# Substitutions in an antibody Fv facing a DUF2158 loop

A tyrosine in a short loop, set between a glycine and a proline, is the landmark of this site. The target is a DUF2158 domain-containing protein from unclassified Rhodospirillales, possibly just one domain of it, and the binder is an antibody Fv. All structures and binding verdicts here came from computation, and none was measured in an experiment.

Target sequence: MAKEKIQVGDRFITVSGYPTTWIVEREIHSPTVAPHFQLSQEGQPSRIKTLSESVLLDGNQYKRVPGPASAAA

Starting design: VH: QVQLQQSGPELVRPGVSVKISCKGSGHTYKDPSMHWVRQSHVKSLEWIGVIIPLVDFINYNQRFKGKATMTVDKSSSTAYLELARLTSEDSAIYYCSRMEEVGDEYYAYWGQGTTLTVSS VL: DIMLTQSPLSLPVSLGDQASISCRSSQGLLNIDGDDELEWYLQKPGQSPKLLIYKASNRASGVPDRFSGSGSGTDFILKISRVEAEDLGVYYCFQNVKYPYTFGGGTKLEIK

Predicted structure:
């Protein structure tokens, strides 16, 4: 089982359409649905969207961008 | 400002391989993502695939799997398309294309095309 | 694969005419954000394709306002309000919502 918990500051790039990068700003908790995350577009922070954990991790639409410093530690 | 410069025309015999280059400028310090498209006399425009090195992502149109191999050399901002086991049906103009969104604007940049002729 | 069917295949016009080009997809083209991922390109003789319209209705930078895109779902139209000589060439629709990306077969805009 992959344990890649999505954290604030994680970056995701779209892999269909025009490639854009999205930064996780916060997790949105709900008692009735799976975790969702609010993201802002890198370079366009007024662009905000909310995506489910499954959309971010499915790999067909988004890919997580590797972190530079934390990956080396 | 962004320019994609492709390698020159190729005339080759059937059965060989060829490697077409696409060098980008005006955005060389970013991870180049690149699409490849071909255009033949009979079959209009066909999308070959996309390579996005930032996230190690490659997607090939199934029709070109085993035929096409896409790579990128980040140090020279150059994308490559290798075509294997060429037949006359591979004769076409091959384009590289970069799609990007900058601010609220959408851009599609295309190379000038590389003509490939496969003949006996 | 999503099939894009353009009509007409050839569109003869006089300069100054209004022109309309149709693109019909075999599937809906909405992305997760609710945008139709349908583009229009013009390829002039001897040139690479150039983007005219993205997300069905938005003009790319530098594209004259005589070009307009409309439609949603599976039916899309490109209109040219007053054809000029520089508009002649082959028009392609293109979807980038689902791999593999696909083009329409083209519509040749030519002088009568």
């Amino acid at each position: 089982m992959a344990k890649e918990k999505i954290q604030v500051g994680d970056r995701f790039i779209t892999v269909s359409g025009y490639p854009t990068t999205w930064i996780v700003e916060r997790e949105i908790h709900s008692p009735t649905v799976a975790p969702h995350f609010q993201l802002s577009q890198e370079g366009q922070p007024s662009r905000i969207k909310t995506l489910s954990e499954s959309v971010l991790l499915d790999g067909n639409q988004y890919k997580r961008v590797p972190g530079p410093a934390s990956a080396a530690a | 400002q962004v320019q994609l410069q492709q390698s020159g025309p190729e005339l080759v015999r059937p059965g060989v391989s060829v490697k077409i280059s696409c060098k980008g400028s005006g955005h060389t310090y970013k991870d180049p993502s690149m699409h490849w498209v071909r255009q033949s006399h009979v079959k209009s425009l066909e999308w070959i695939g996309v390579i996005i090195p930032l996230v190690d992502f490659i997607n090939y149109n199934q029709r070109f799997k085993g035929k096409a191999t896409m790579t990128v050399d980040k140090s020279s901002s150059t994308a490559y398309l290798e075509l294997a086991r060429l037949t006359s049906e591979d004769s076409a103009i091959y384009y590289c294309s970069r799609m990007e969104e900058v601010g609220d604007e959408y851009y599609a940049y295309w190379g000038q095309g590389t003509t490939l002729t496969v003949s006996s | 694969d999503i099939m894009l069917t353009q009509s007409p295949l050839s569109l003869p016009v006089s300069l100054g005419d209004q022109a309309s080009i149709s693109c019909r997809s075999s599937q809906g083209l909405l992305n997760i954000d609710g945008d139709d991922e349908l583009e229009w390109y013009l390829q002039k003789p001897g040139q690479s394709p150039k983007l005219l319209i993205y997300k069905a209705s938005n003009r790319a930078s530098g594209v004259p306002d005589r070009f307009s895109g409309s439609g949603s779902g599976t039916d899309f139209i490109l209109k040219i309000s007053r054809v000029e000589a520089e508009d002649l060439g082959v028009y392609y629709c293109f979807q980038n919502v689902k791999y593999p990306y696909t083009f329409g077969g083209g519509t040749k805009l030519e002088i009568k």

Numbering is sequential along each chain. Binder residues carry VH or VL, and unprefixed residues belong to the target.

In the starting model, Y18 lay against VH M99, VH Y106 and VL E39, which also hydrogen-bonded to it. CDR-L3 held the backbone of V15 and G17, while CDR-H2 covered I13, V15, K63 and V65. VH E101 and VH D104 formed salt bridges with R47, as did VL D33 with K49. Each variant was compared with the current lead, initially this design.

## The tyrosine loop and the neighboring strands

VL N96S/Y101T was predicted to be harmful. VL N96 had rested against G17 and shared a backbone-to-backbone hydrogen bond with it, while VL Y101 had hydrogen-bonded to the same glycine's backbone. The variant could not be placed reliably on the target. Glycine offers no side chain to grip, so shortening both partners may have loosened the hold on the loop, though their effects could not be separated.

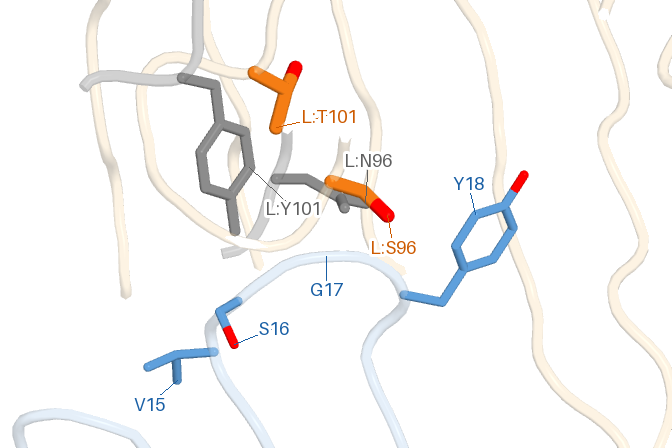
VL N96S/Y101T near V15, S16, G17 and Y18, with old side chains gray, new ones orange and target residues blue. Each close-up shows one of several predicted models, with close polar atoms joined by dashes; only those that persist from model to model count as bonds in the text.

VH L54F made the Fv less likely to bind, by the model. The leucine in CDR-H2 had sat against V65, and with phenylalanine there was no dependable pose. Both are hydrophobic, which suggests that the larger, flat ring was a poorer shape for this spot.

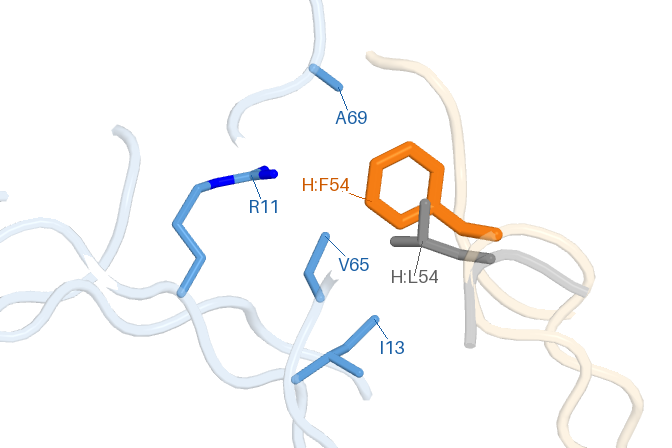
VH L54F with R11, I13, V65 and A69.

VH Y107F came out as neutral in the prediction and was not kept. Either ring only grazed Y18, so the hydroxyl apparently had little to do at the interface. Elsewhere, VH D104 lost its salt bridge with R47 and the positively charged VL K55 came close to that arginine, with no evident net cost.

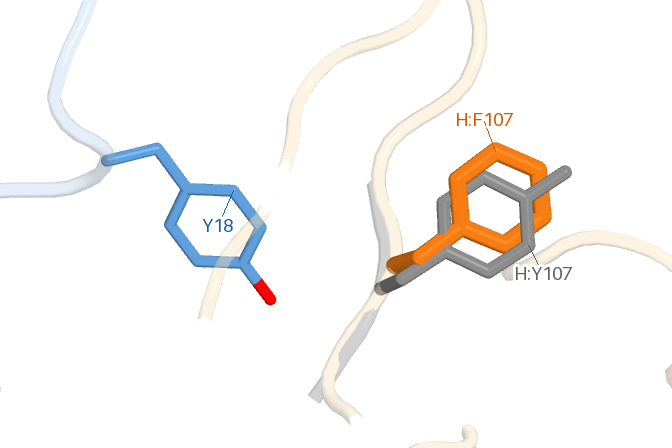
VH Y107F beside Y18.

For VH F57I, the prediction was deleterious. The phenylalanine had lain across V15 and K63, whereas the isoleucine variant found no convincing placement. A broad ring can cover both a valine and the hydrocarbon stem of a lysine, and a shorter, branched side chain probably could not span them.

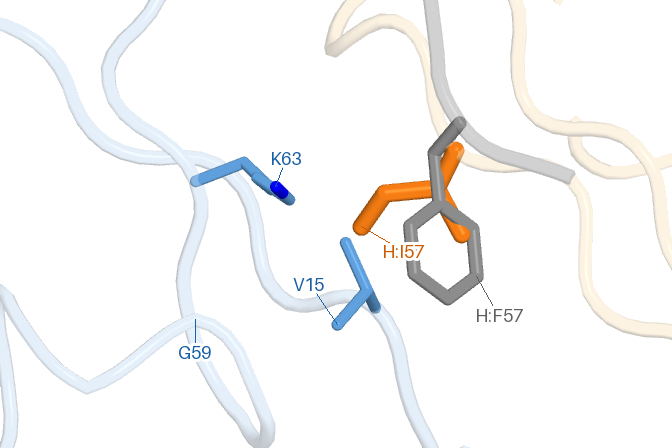
VH F57I, laid onto the earlier design's pose, with V15, G59 and K63.

VH F57Y/VL Y99V was predicted to be harmless but no improvement, and the starting design remained the current lead. The pose shifted, taking the ring at VH 57 from V15 and K63 over to S46. VL Y99 had touched V15 and hydrogen-bonded to its backbone, but the valine kept no stable contact. Again the VH D104 salt bridge disappeared and VL K55 approached R47. The contacts do not explain why these losses cost so little, and because the Fv had moved, the result says little about either substitution in the original pose.

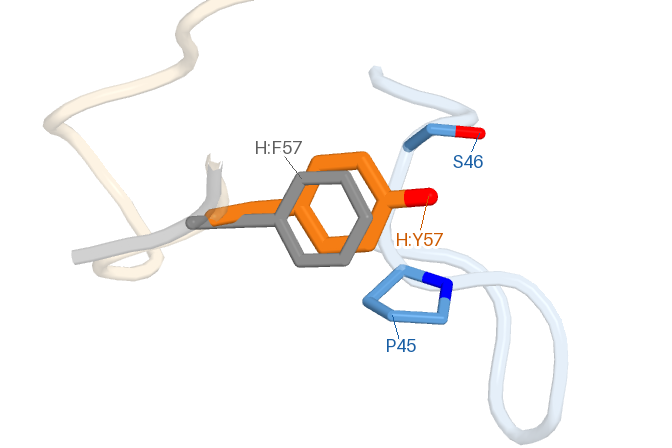
VH F57Y with P45 and S46, the old binder laid onto the new pose.

## The I13 patch and the sides of Y18

VH D31V/Y106D was predicted to be highly beneficial and became the current lead. In CDR-H1, VH D31 had made no lasting contact, whereas the valine settled against I13. In CDR-H3, the new aspartate touched Y18, as the tyrosine had. VH S33 and VH I52 also gained contact with P19.

A small hydrophobic residue suits an isoleucine surface better than a carboxylate does, and the shorter side chain at VH 106 may have let the loop sit closer. Both explanations are inferences, since neither substitution was tried alone.

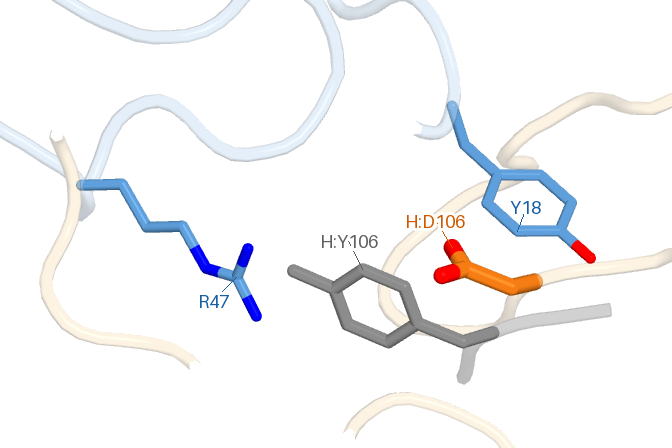
VH Y106D with Y18 and R47.

By the model, VH V55Q was far less likely to bind. The valine had nestled among I13, K63 and V65, and the glutamine variant had no reliable pose. A longer side chain ending in an amide would need room and hydrogen-bond partners, which this largely nonpolar patch probably lacked.

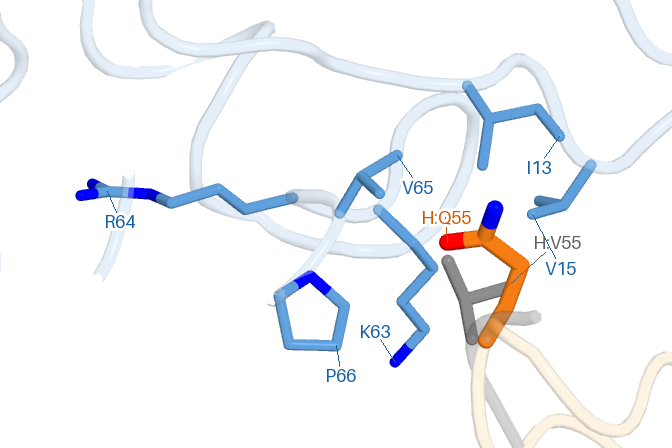
VH V55Q, laid onto the earlier design's pose, among I13, V15, K63, R64, V65 and P66.

VH V55Q/M99F was also predicted to be very harmful. The current lead had VH V55 on the strand patch and VH M99 against Y18, but the variant could not be docked with confidence. Since VH V55Q alone had already produced a large drop, this pair revealed little about the phenylalanine.

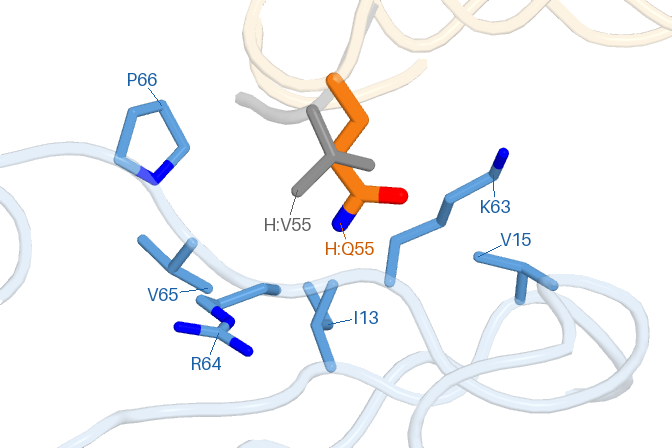
VH V55Q from the double variant, laid onto the earlier design's pose, with I13, V15, K63, R64, V65 and P66.

## CDR-H3 and CDR-H1 around Y18, P19 and Q44

The model rated VH M99F/D104G strongly deleterious. Phenylalanine still contacted Y18, as methionine had. VH D104 by then only skimmed Q44 and R47, and the glycine replacing it made a backbone hydrogen bond to Q44. However, VH I52 lost P19, and VH E101 lost its salt bridge with R47. A rigid ring may have fitted beside Y18 less well than a flexible methionine, but this variant alone could not assign the blame.

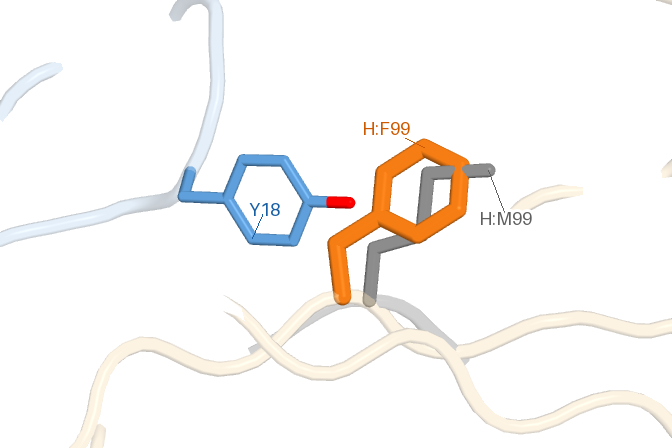
VH M99F against Y18.

With VH S33W/VL V97L, binding became much less likely in the model. VH S33 had been in contact with P19, VL V97 had only brushed S16, and no trustworthy pose remained once both were enlarged. Crowding of the loop by tryptophan is a plausible cause, although the leucine may have contributed.

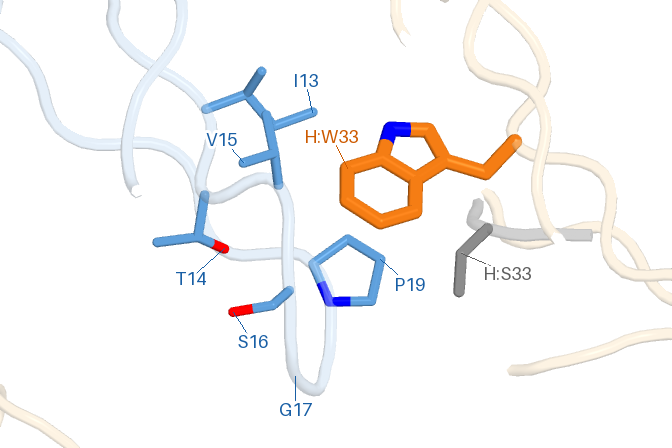
VH S33W with I13, T14, V15, S16, G17 and P19.

A large harmful effect was predicted for VH M99F/D106Y. The methionine and aspartate had both touched Y18, and putting aromatic rings at both positions left the Fv without a well-defined placement. The space around Y18 may have been too tight for them. Because VH M99F came along, this was not a clean test of restoring the tyrosine.

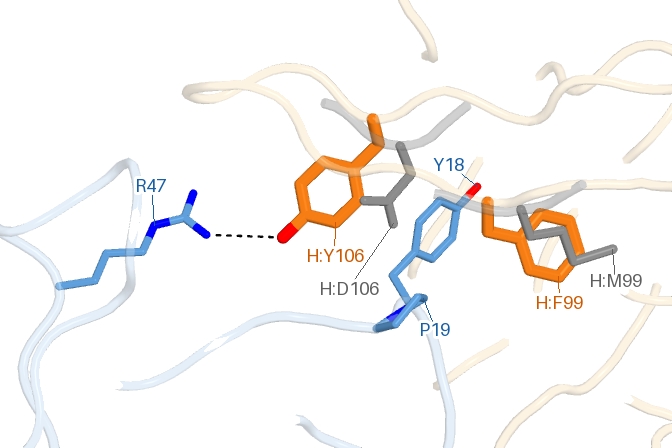
VH M99F/D106Y with Y18, P19 and R47.

VH D104G on its own was predicted to be helpful and was carried forward as the current lead. The aspartate's marginal contacts with Q44 and R47 gave way to a light touch on Q44, and VH E101 gained a hydrogen bond to that glutamine. Glycine may have let CDR-H3 relax while removing a charge that did little.

The contact between VH I52 and P19 and the salt bridge between VH E101 and R47 were lost here, just as in VH M99F/D104G. Those losses therefore did not account for that pair's large drop, and the comparison pointed to VH M99F.

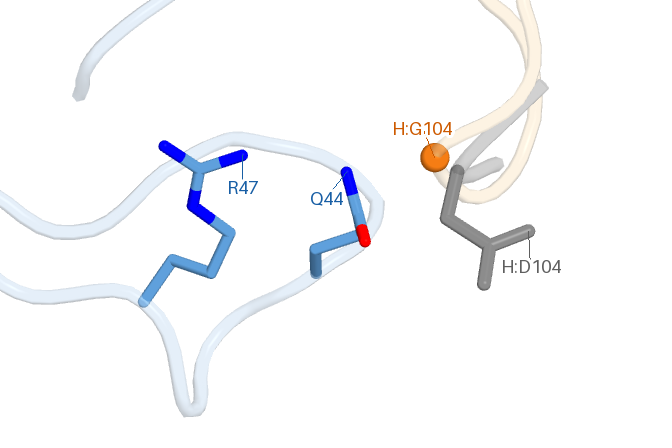
VH D104G near Q44 and R47.

## The hydrophobic face and the Q41 edge

VH S33D/F57L was strongly deleterious, according to the prediction. The serine had touched P19 and the phenylalanine V15 and K63, but neither replacement held a consistent contact. The pose moved, VH I52 left V15, and VH E101 lost its hydrogen bond to Q44. Aspartate is a poor match for a proline ring, and leucine, like isoleucine earlier, may have covered too little surface. Either or both could have been responsible.

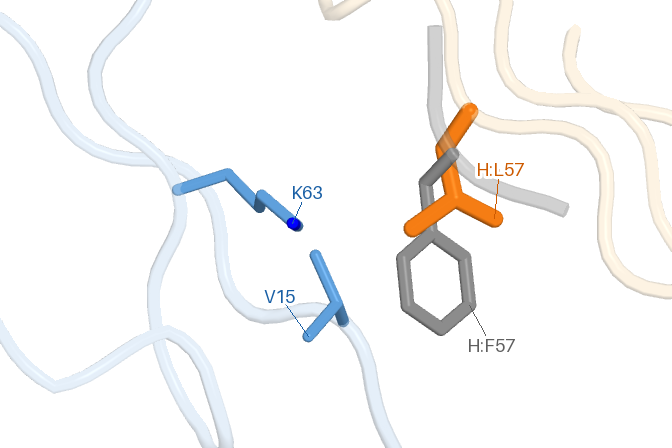
VH F57L with V15 and K63.

VH V55Q, now tried in the lead carrying VH D104G, was again predicted to be very harmful. The valine's contacts with I13, K63 and V65 gave way to no credible pose. The same result in a different background supported the idea that this patch preferred a compact nonpolar residue.

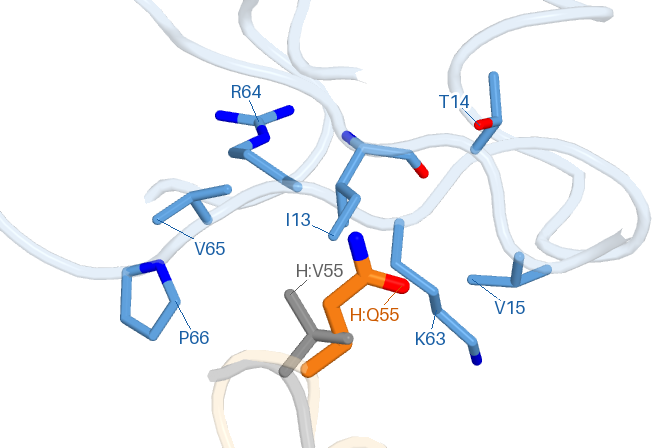
VH V55Q, laid onto the earlier design's pose, with I13, T14, V15, K63, R64, V65 and P66.

VH P32Y/E101Q was more likely to bind, by the model, and became the current lead. VH P32 had had no persistent contact, and the tyrosine only just reached P19. The glutamine kept the glutamate's contact with T20 and its hydrogen bond to Q41, but not the one to Q44. An amide can serve Q41 without a charge, and the salt bridge with R47 had already gone.

Nearby, VH V31 and VH I52 gained contact with P19, and VH L54 with I13. Closer hydrophobic packing may explain the gain, though neither substitution can be credited individually.

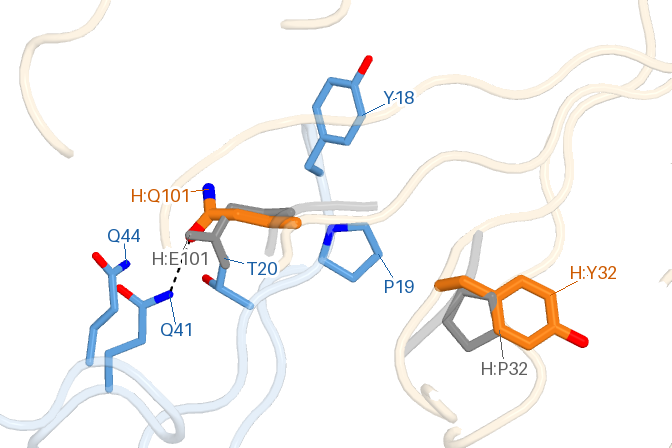
VH P32Y/E101Q with Y18, P19, T20, Q41 and Q44.

## The whole interface

The best design overall carried VH D31V/P32Y/E101Q/D104G/Y106D, with VL unchanged. It was predicted to be far more likely to bind than the starting Fv, and its interface was modelled with confidence.

Final design: VH: QVQLQQSGPELVRPGVSVKISCKGSGHTYKVYSMHWVRQSHVKSLEWIGVIIPLVDFINYNQRFKGKATMTVDKSSSTAYLELARLTSEDSAIYYCSRMEQVGGEDYAYWGQGTTLTVSS VL: DIMLTQSPLSLPVSLGDQASISCRSSQGLLNIDGDDELEWYLQKPGQSPKLLIYKASNRASGVPDRFSGSGSGTDFILKISRVEAEDLGVYYCFQNVKYPYTFGGGTKLEIK

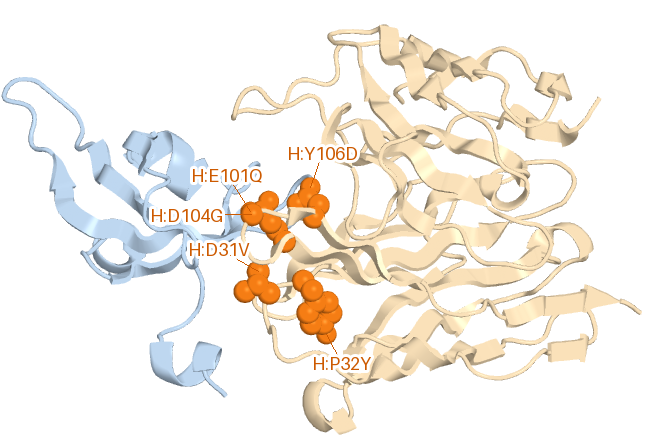
The final complex, with the target pale blue, the binder pale orange and side chains that differ from the start shown as orange spheres.

The predictions favored continuous nonpolar cover over I13, V15, P19, V65 and K63. That meant compact aliphatic residues at VH 31, 52, 54 and 55, a small serine at VH 33 and an aromatic ring at VH 57. Around Y18, they favored flexible VH M99, with VH D106 and VL E39 alongside, while VL N96, VL Y99 and VL Y101 held the loop's backbone.

At the polar edge, a neutral hydrogen-bond partner at VH 101 sufficed for Q41, and glycine was preferred at VH 104. Salt bridges to R47 appeared dispensable, while the one between VL D33 and K49 remained but was never tested.

The clearest things to avoid, by the model, were glutamine at VH 55, phenylalanine at VH 54 or VH 99, and isoleucine at VH 57. Paired substitutions also argued, less firmly, against bulk or charge at VH 33 and against shortening the CDR-L3 residues that held G17.